Interviewer: The starting design is a 63-residue minibinder against the condensin subunit ScpB from Desulfomonile tiedjei.

The target sequence is: MDKEHLKSIIEGLIFAHSEPLNPESLVRVLGNVSADAVQQVLDELEEYYRERARGFLLVRVGGGYQFRSLPTVAPWILEMKRVKPARLSKAALETLSIIAYNQPVTRSHIEQIRGVESSAMVRNLMERELVTVVGKKDVPGRPLLYGTSKRFLEVFGLPDLASLPSLPQLEELTQEDLTEGDRSEEPAP

The binder starts as: QEEEIKKQVLKFLKSLEKENKKNGDDDDDEVVMERLLQAAGLVYIALRNGVFSYDDDDFYIII

The two are predicted to dock like this:
């Protein structure tokens, strides 16, 4: 199978599939094609769309590959659908970050970290399929252990959990705020 | 643009800091700041990847 035909097949499979497709699945579907050849095609397709992005990019998400619209197209997509997208409050985002960084974690541990009751926030995140039960703690009462779902990686566009920013990276990101933004950046709601 | 995303993340972080001060949660400022930075980090990732929209101090998932 020549490379241009392979590109067309892989491109079409990714387009038709609603979830990210991992390279192993592509190898399995294609049969007599090496993992290296599949990966080479994926790398070339990713670069092709990056250089020629008019409406779509090929992105690596959740251990697979998926076509996604450009971020700048989002306002028009939202208007076309005529549905306000799911809202995440500050409290929900804070709770989600605690789970993402401390998983597996019980609700009581989440509440200890947050300093407030968190049952509604955890339930909301589960209803949105961002948080899931990953086990039970081996102590009396056997409380549920929570973690992020595969959907969390898809929503946040992360290839894997290791791609979450580390604390030093986060401190670097906000360091300019400490030195430059003392008085010059007034919040203006 | 990267600068616009950084501005939105910093605005979000400052908003979280204000809410934590109102709740009187100032016992361990370093621990609180780590928590707030992690939340800001998720917002940064989501904005950079185009999966959030910021409106009226709330974030909306766009997928």
């Amino acid at each position: 199978m020549d490379k241009e035909h392979l590109k067309s097949i892989i491109e079409g499979l990714i387009f038709a599939h609603s979830e990210p497709l991992n390279p192993e699945s592509l190898v399995r579907v294609l049969g007599n094609v090496s993992a290296d050849a599949v990966q080479q095609v994926l790398d070339e397709l990713e670069e092709y769309y990056r250089e020629r992005a008019r409406g779509f990019l090929l992105v690596r998400v959740g251990g697979g590959y998926q076509f996604r619209s450009l971020p700048t197209v989002a306002p028009w997509i939202l208007e076309m659908k005529r549905v306000k997208p799911a809202r995440l409050s500050k409290a929900a985002l804070e709770t989600l970050s605690i789970i993402a960084y401390n998983q597996p974690v019980t609700r009581s541990h989440i509440e200890q970290i947050r300093g407030v009751e968190s049952s509604a926030m955890v339930r909301n995140l589960m209803e949105r399929e961002l948080v899931t039960v990953v086990g039970k703690k081996d102590v009396p009462g056997r409380p549920l252990l929570y973690g992020t779902s595969k959907r969390f990686l898809e929503v946040f566009g992360l290839p894997d959990l290791a791609s979450l920013p580390s604390l030093p990276q986060l401190e670097e990101l906000t360091q300019e705020d400490l030195t430059e933004g003392d008085r010059s950046e007034e919040p203006a709601p | 643009q990267e600068e616009e995303i950084k501005k939105q993340v910093l605005k979000f972080l400052k908003s979280l800091e204000k809410e934590n001060k109102k709740n009187g949660d100032d016992d361990d400022d370093e621990v609180v700041m780590e928590r707030l930075l992690q939340a800001a980090g998720l917002v940064y990732i989501a904005l950079r990847n185009g999966v959030f929209s910021y409106d009226d101090d709330d974030f909306y998932i766009i997928i």

How does it sit?

Designer: All structures and binding outcomes here come from computation, not measurement. The binder's second helix lays L37, L42, I45 and A46 against a largely hydrophobic target surface including F152, F156, P165 and L170. Its first helix reaches target K90 and T174, while binder F59 and I61 pair backbone to backbone with the target strand at L88 and A86.

Interviewer: Binder E34 rests on target L167, and L42 on target L96, S97 and F152. How does E34→R + L42→R alter the interaction?

Designer: The predicted interaction is greatly diminished, with no reliable binding pose. Burying arginine's charge at position 42 is a likely cause, though the mutations aren't tested separately.

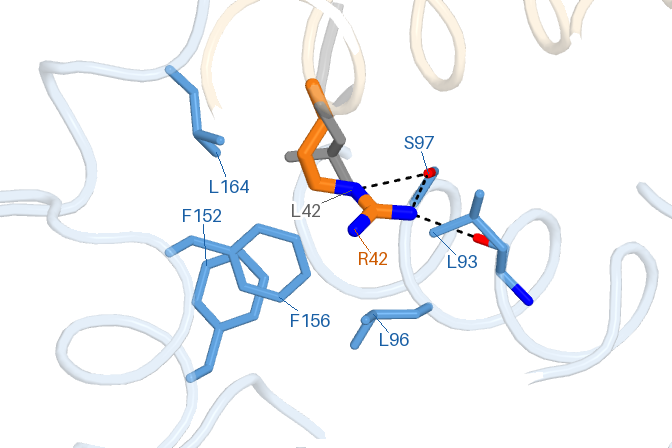
L42→R near target L96, S97 and F152, with the old side chain gray, the new one orange and target residues blue. The close-ups each come from a single predicted structure, whose polar contacts are dashed; only those that persist from model to model count as bonds in the text.

Interviewer: Binder S53 grazes target L78, and Y60 lies against target P85 and R87. Would S53→I + Y60→F make a stronger or weaker candidate?

Designer: Neither; it is predicted to be about equivalent, so it isn't adopted. I53 settles against target L78, and F60 keeps the tyrosine's partners, suggesting that the hydroxyl adds little.

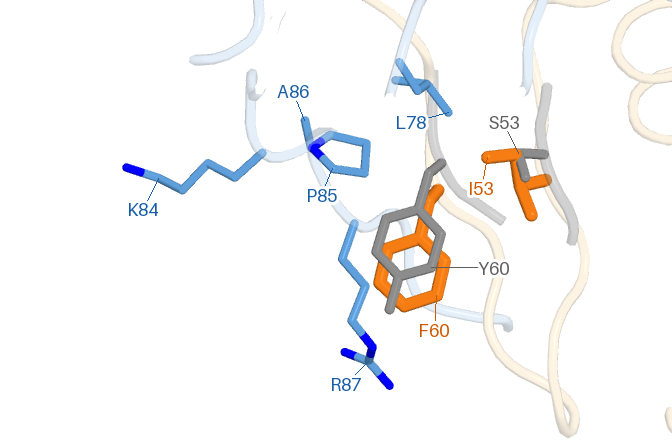
S53→I + Y60→F with target L78, P85 and R87.

Interviewer: Binder L10 touches target T174 and D177, and L42 sits by target F152. Give me a call on L10→T + L42→W: keep, cut or indifferent?

Designer: Cut; modelled binding worsens sharply, and no convincing pose emerges. Tryptophan is hydrophobic but may be too bulky for leucine's space. Threonine could also cost some packing.

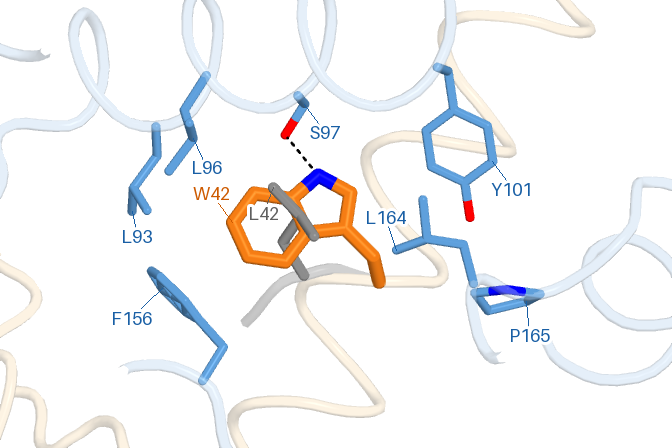
L42→W among target L93, L96, S97 and F156.

Interviewer: Binder I45 meets target L158 and P165, and A46 meets target F156. True or false: I45→E + A46→F binds less tightly than the working design.

Designer: True, it is expected to bind far less tightly, and its placement becomes uncertain. A charge against hydrophobic residues and a ring in a methyl group's space could each disrupt the fit.

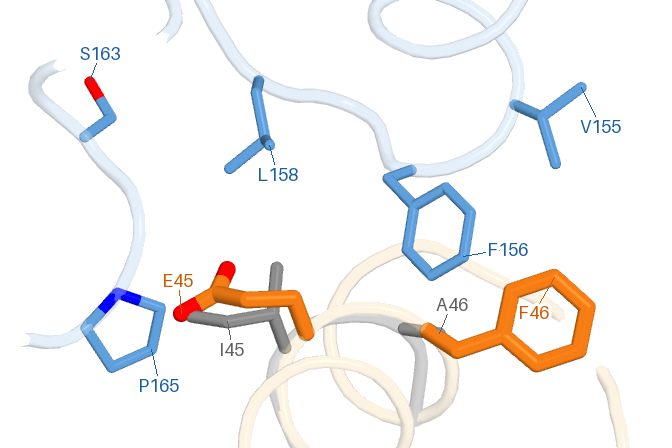
I45→E + A46→F beside target F156, L158 and P165.

Interviewer: Binder N49 hydrogen-bonds to the backbone of target F156 and G157, and I62 touches target L78. How does N49→E + I62→P alter recognition?

Designer: Predicted recognition worsens. E49 touches target G157 without those hydrogen bonds, P62 has no lasting contact, and binder V51, F52 and I61 lose some packing. Glutamate cannot donate hydrogen bonds as asparagine does, and proline may distort the end of the strand.

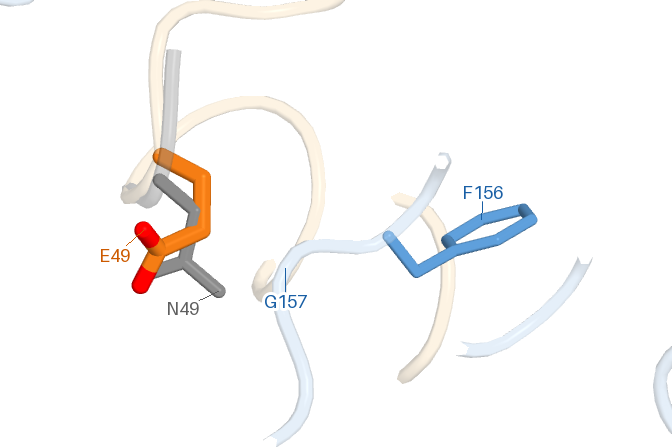
N49→E with target F156 and G157.

Interviewer: Binder L10 lies on target T174 and D177, and L16 on target K90. What does L10→V + L16→P do to the interaction?

Designer: It weakens the computed interaction. V10 retains only target D177, P16 has no stable contact, and binder E19 loses its salt bridge to target K90. Proline lacks the backbone NH a helix needs, so it may unsettle the first helix, though valine could contribute.

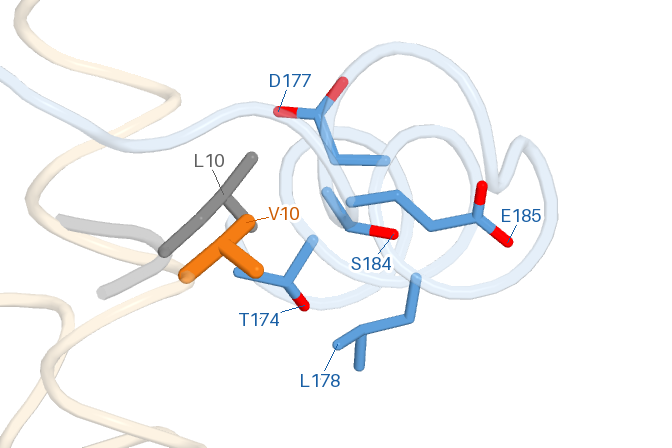
L10→V near target T174 and D177.

Interviewer: Binder K18 has no consistent target contact, while N49 bonds to the target backbone. Is K18→W + N49→M a stronger or weaker candidate?

Designer: Much weaker, the prediction suggests. W18 still finds no partner, and M49 only brushes target P71, F156 and G157. Both replacements of N49 remove its hydrogen bonds, which points to the amide mattering, although neither comes alone.

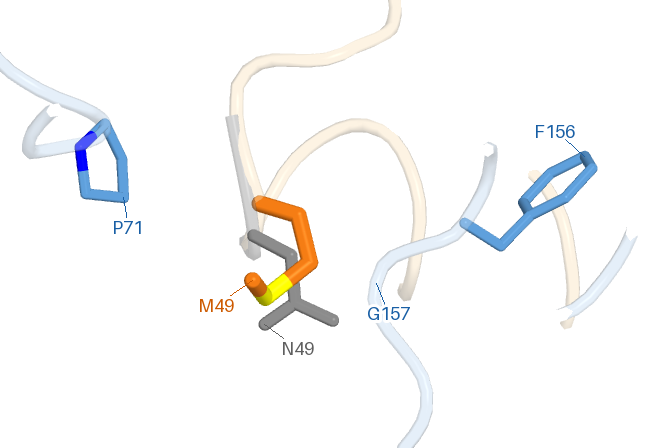
N49→M beside target P71, F156 and G157.

Interviewer: Binder V51 contacts target V155 and F156, and F52 contacts target L88, L93 and F156. Keep, cut or indifferent on V51→T + F52→L?

Designer: Keep; predicted binding improves, and this becomes the working design. T51 still touches target V155 and now hydrogen-bonds to its backbone, while L52 only grazes target L88. Binder V43 gains target L93 and I63 gains a backbone hydrogen bond with target R151, though the first helix loses some packing. Threonine adds a hydroxyl to a valine-like shape, a plausible benefit, but the smaller L52 may also let its neighbours settle.

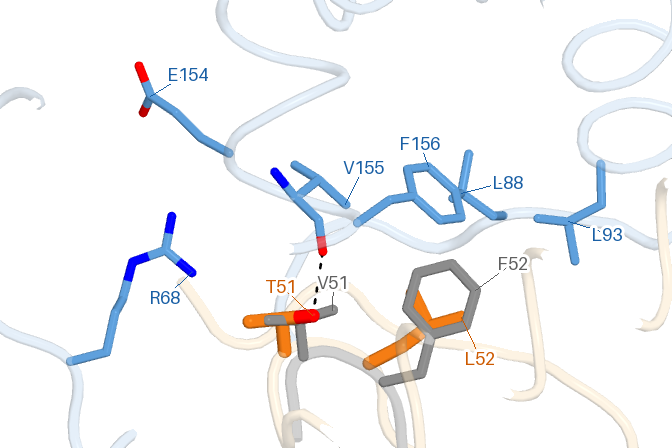
V51→T + F52→L with target L88, L93, V155 and F156.

Interviewer: Binder Q38 touches target Y101 and L170. Binder I61 pairs with target A86 and leans on L88 and V155. True or false: Q38→F + I61→Y binds less tightly than the working design.

Designer: False; computed binding is roughly equal, so the working design stays. F38 spreads across target S97, I98, Y101, N102 and L167. Y61 preserves the strand pairing but leaves target L88, and binder I63 loses its bond to target R151. Gains and losses may cancel.

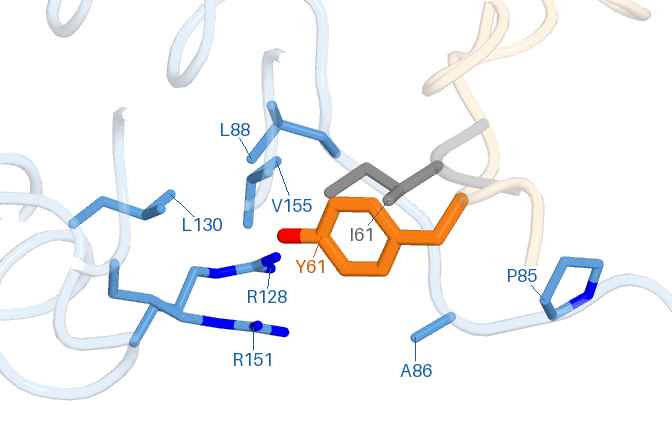
I61→Y near target A86, L88 and V155.

Interviewer: Binder L37 rests on target L170 and T174, and L42 now on target S97, Y101, F152 and F156. How does L37→E + L42→H change recognition?

Designer: Modelled recognition becomes far worse, leaving no trustworthy pose. Both mutations put polar groups on the helix's hydrophobic face, where shedding their water is probably costly.

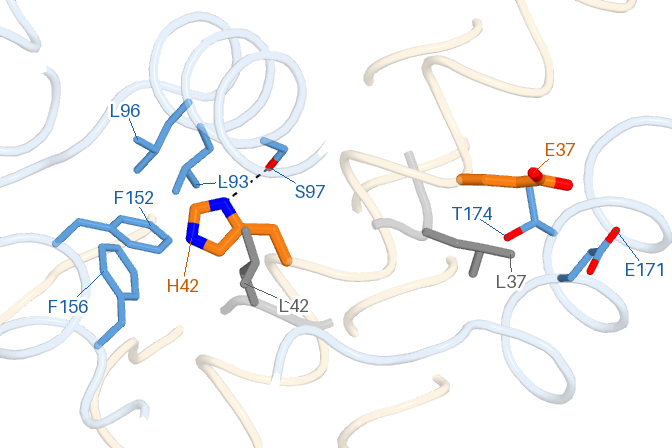
L37→E + L42→H with target S97, F152, F156 and T174.

Interviewer: Binder L52 just reaches target L88, and D58 forms a salt bridge with target R87. How does L52→M + D58→S affect the interaction?

Designer: It leaves the predicted interaction essentially unaltered, and isn't carried forward. M52 nestles against target L88 and F156, and S58 hydrogen-bonds to target R87. Either a neutral partner suffices for that arginine, or the added packing offsets the lost charge.

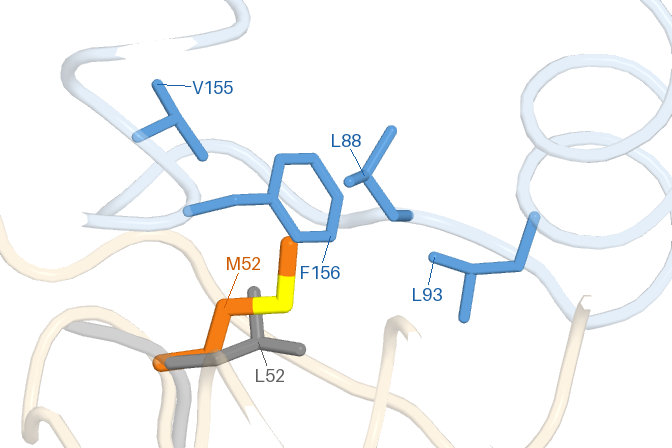
L52→M beside target L88 and F156.

Interviewer: Binder L13 skims target T174, and V43 sits against target L93. Would L13→Y + V43→I be stronger or weaker?

Designer: Weaker, by prediction. Y13 has no persistent target contact, and I43 still touches target L93. The contacts don't really explain the decline.

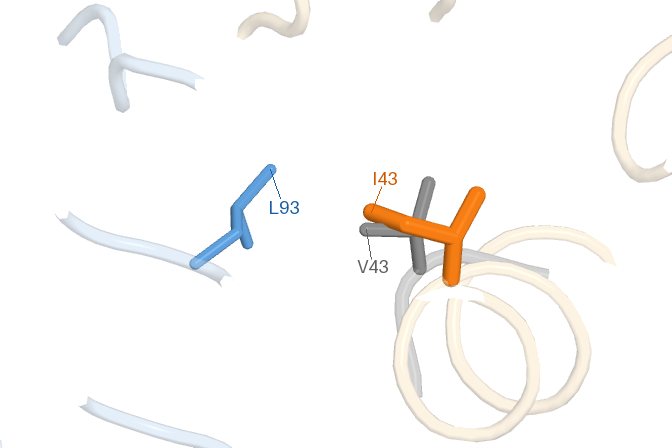
V43→I with target L93.

Interviewer: Binder A39 makes a backbone hydrogen bond with target S97, and A46 touches target F156. What's your call on A39→D + A46→V?

Designer: Cut; expected binding falls steeply, with no dependable pose. These alanines probably let the helix approach closely, leaving little room for a carboxylate or a branched side chain.

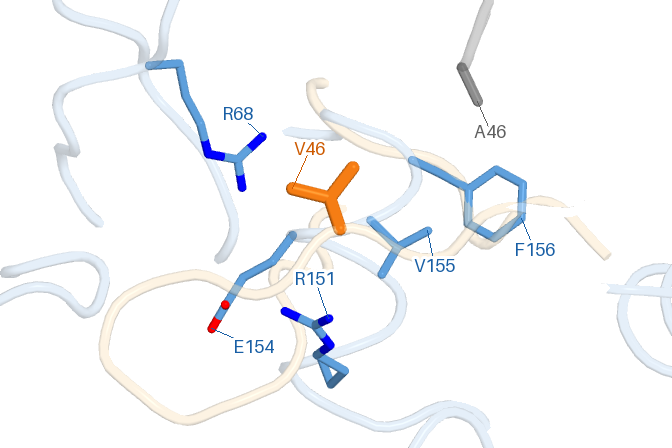
A46→V, laid onto the earlier design's pose, near target V155 and F156.

Interviewer: Binder D25 has no regular target contact, while I62 now touches target A74 and makes a backbone hydrogen bond with target K81. True or false: D25→F + I62→L binds less tightly than the working design.

Designer: False; it is predicted to bind more tightly, and both mutations join the working design. F25 reaches from its loop onto target R114 and G115, L62 lies against target L78, and binder I61 adds packing with target A86. Binder E19 loses its salt bridge to target K90. The ring may help by covering fresh surface, since arginine and glycine both offer flat faces, but its share can't be separated from leucine's.

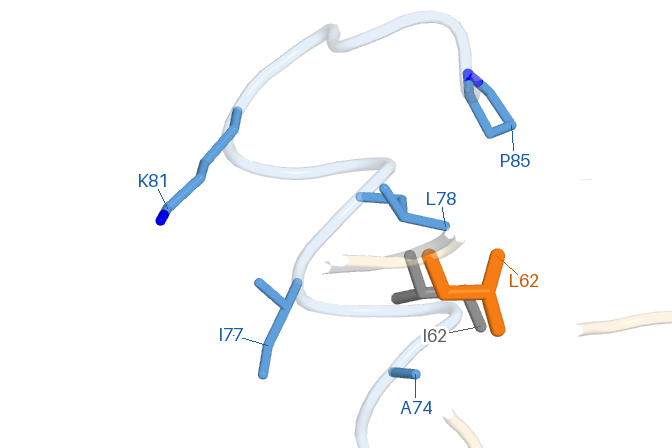
I62→L among target A74, L78 and K81.

Interviewer: Neither binder L13 nor E19 now holds a steady contact with the target. How does L13→Y + E19→D alter recognition?

Designer: Computed recognition is about unchanged, so neither is kept. D19 forms a salt bridge with target K90, which binder S15 and L16 also touch, while Y13 remains unengaged. The bridge may be worth little in water, or it may offset a cost from the tyrosine.

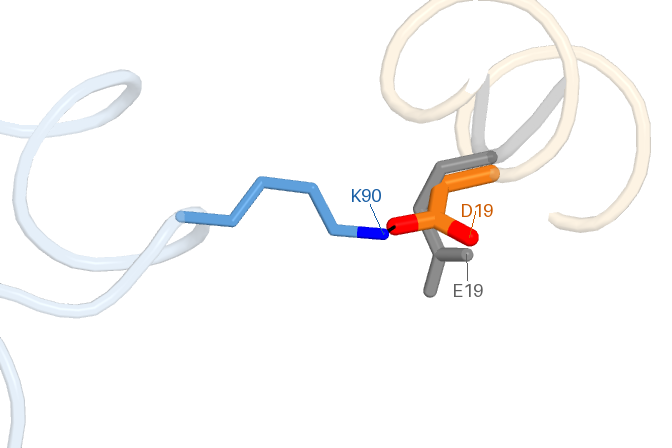
E19→D with target K90.

Interviewer: Which design comes out best overall?

Designer: The one carrying D25→F + V51→T + F52→L + I62→L, which has a confidently modelled interface and is predicted to bind far better than the start.

Its sequence is: QEEEIKKQVLKFLKSLEKENKKNGFDDDDEVVMERLLQAAGLVYIALRNGTLSYDDDDFYILI

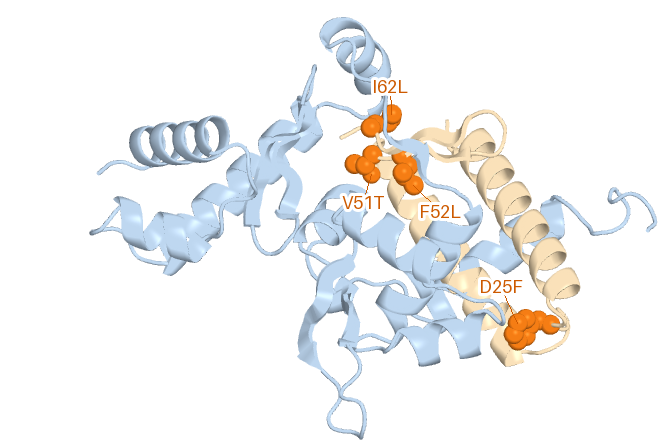
The whole final complex, with the target pale blue, the binder pale orange and side chains that differ from the start as orange spheres.

Interviewer: So what does this target want from a binder?

Designer: The predictions favor a closely fitting helix, with aliphatic side chains at binder positions 37, 42, 43 and 45 and alanines at 39 and 46, alongside a strand whose residues 59 and 61 pair with target L88 and A86. They favor keeping asparagine at 49, although its starting hydrogen bonds aren't among the final contacts. They also favor threonine at 51, bonding to the backbone of target V155, together with leucine at 52, and a ring at 25 over target R114 and G115, together with leucine at 62.

Since the mutations come in pairs, each position's contribution is an inference. Binder positions 38, 53, 58, 60 and 61 appear to tolerate the replacements tried, and extra contacts alone don't ensure a gain. The predictions argue against charge or much added bulk on the second helix's buried face, and against proline in the first helix or beside the pairing strand.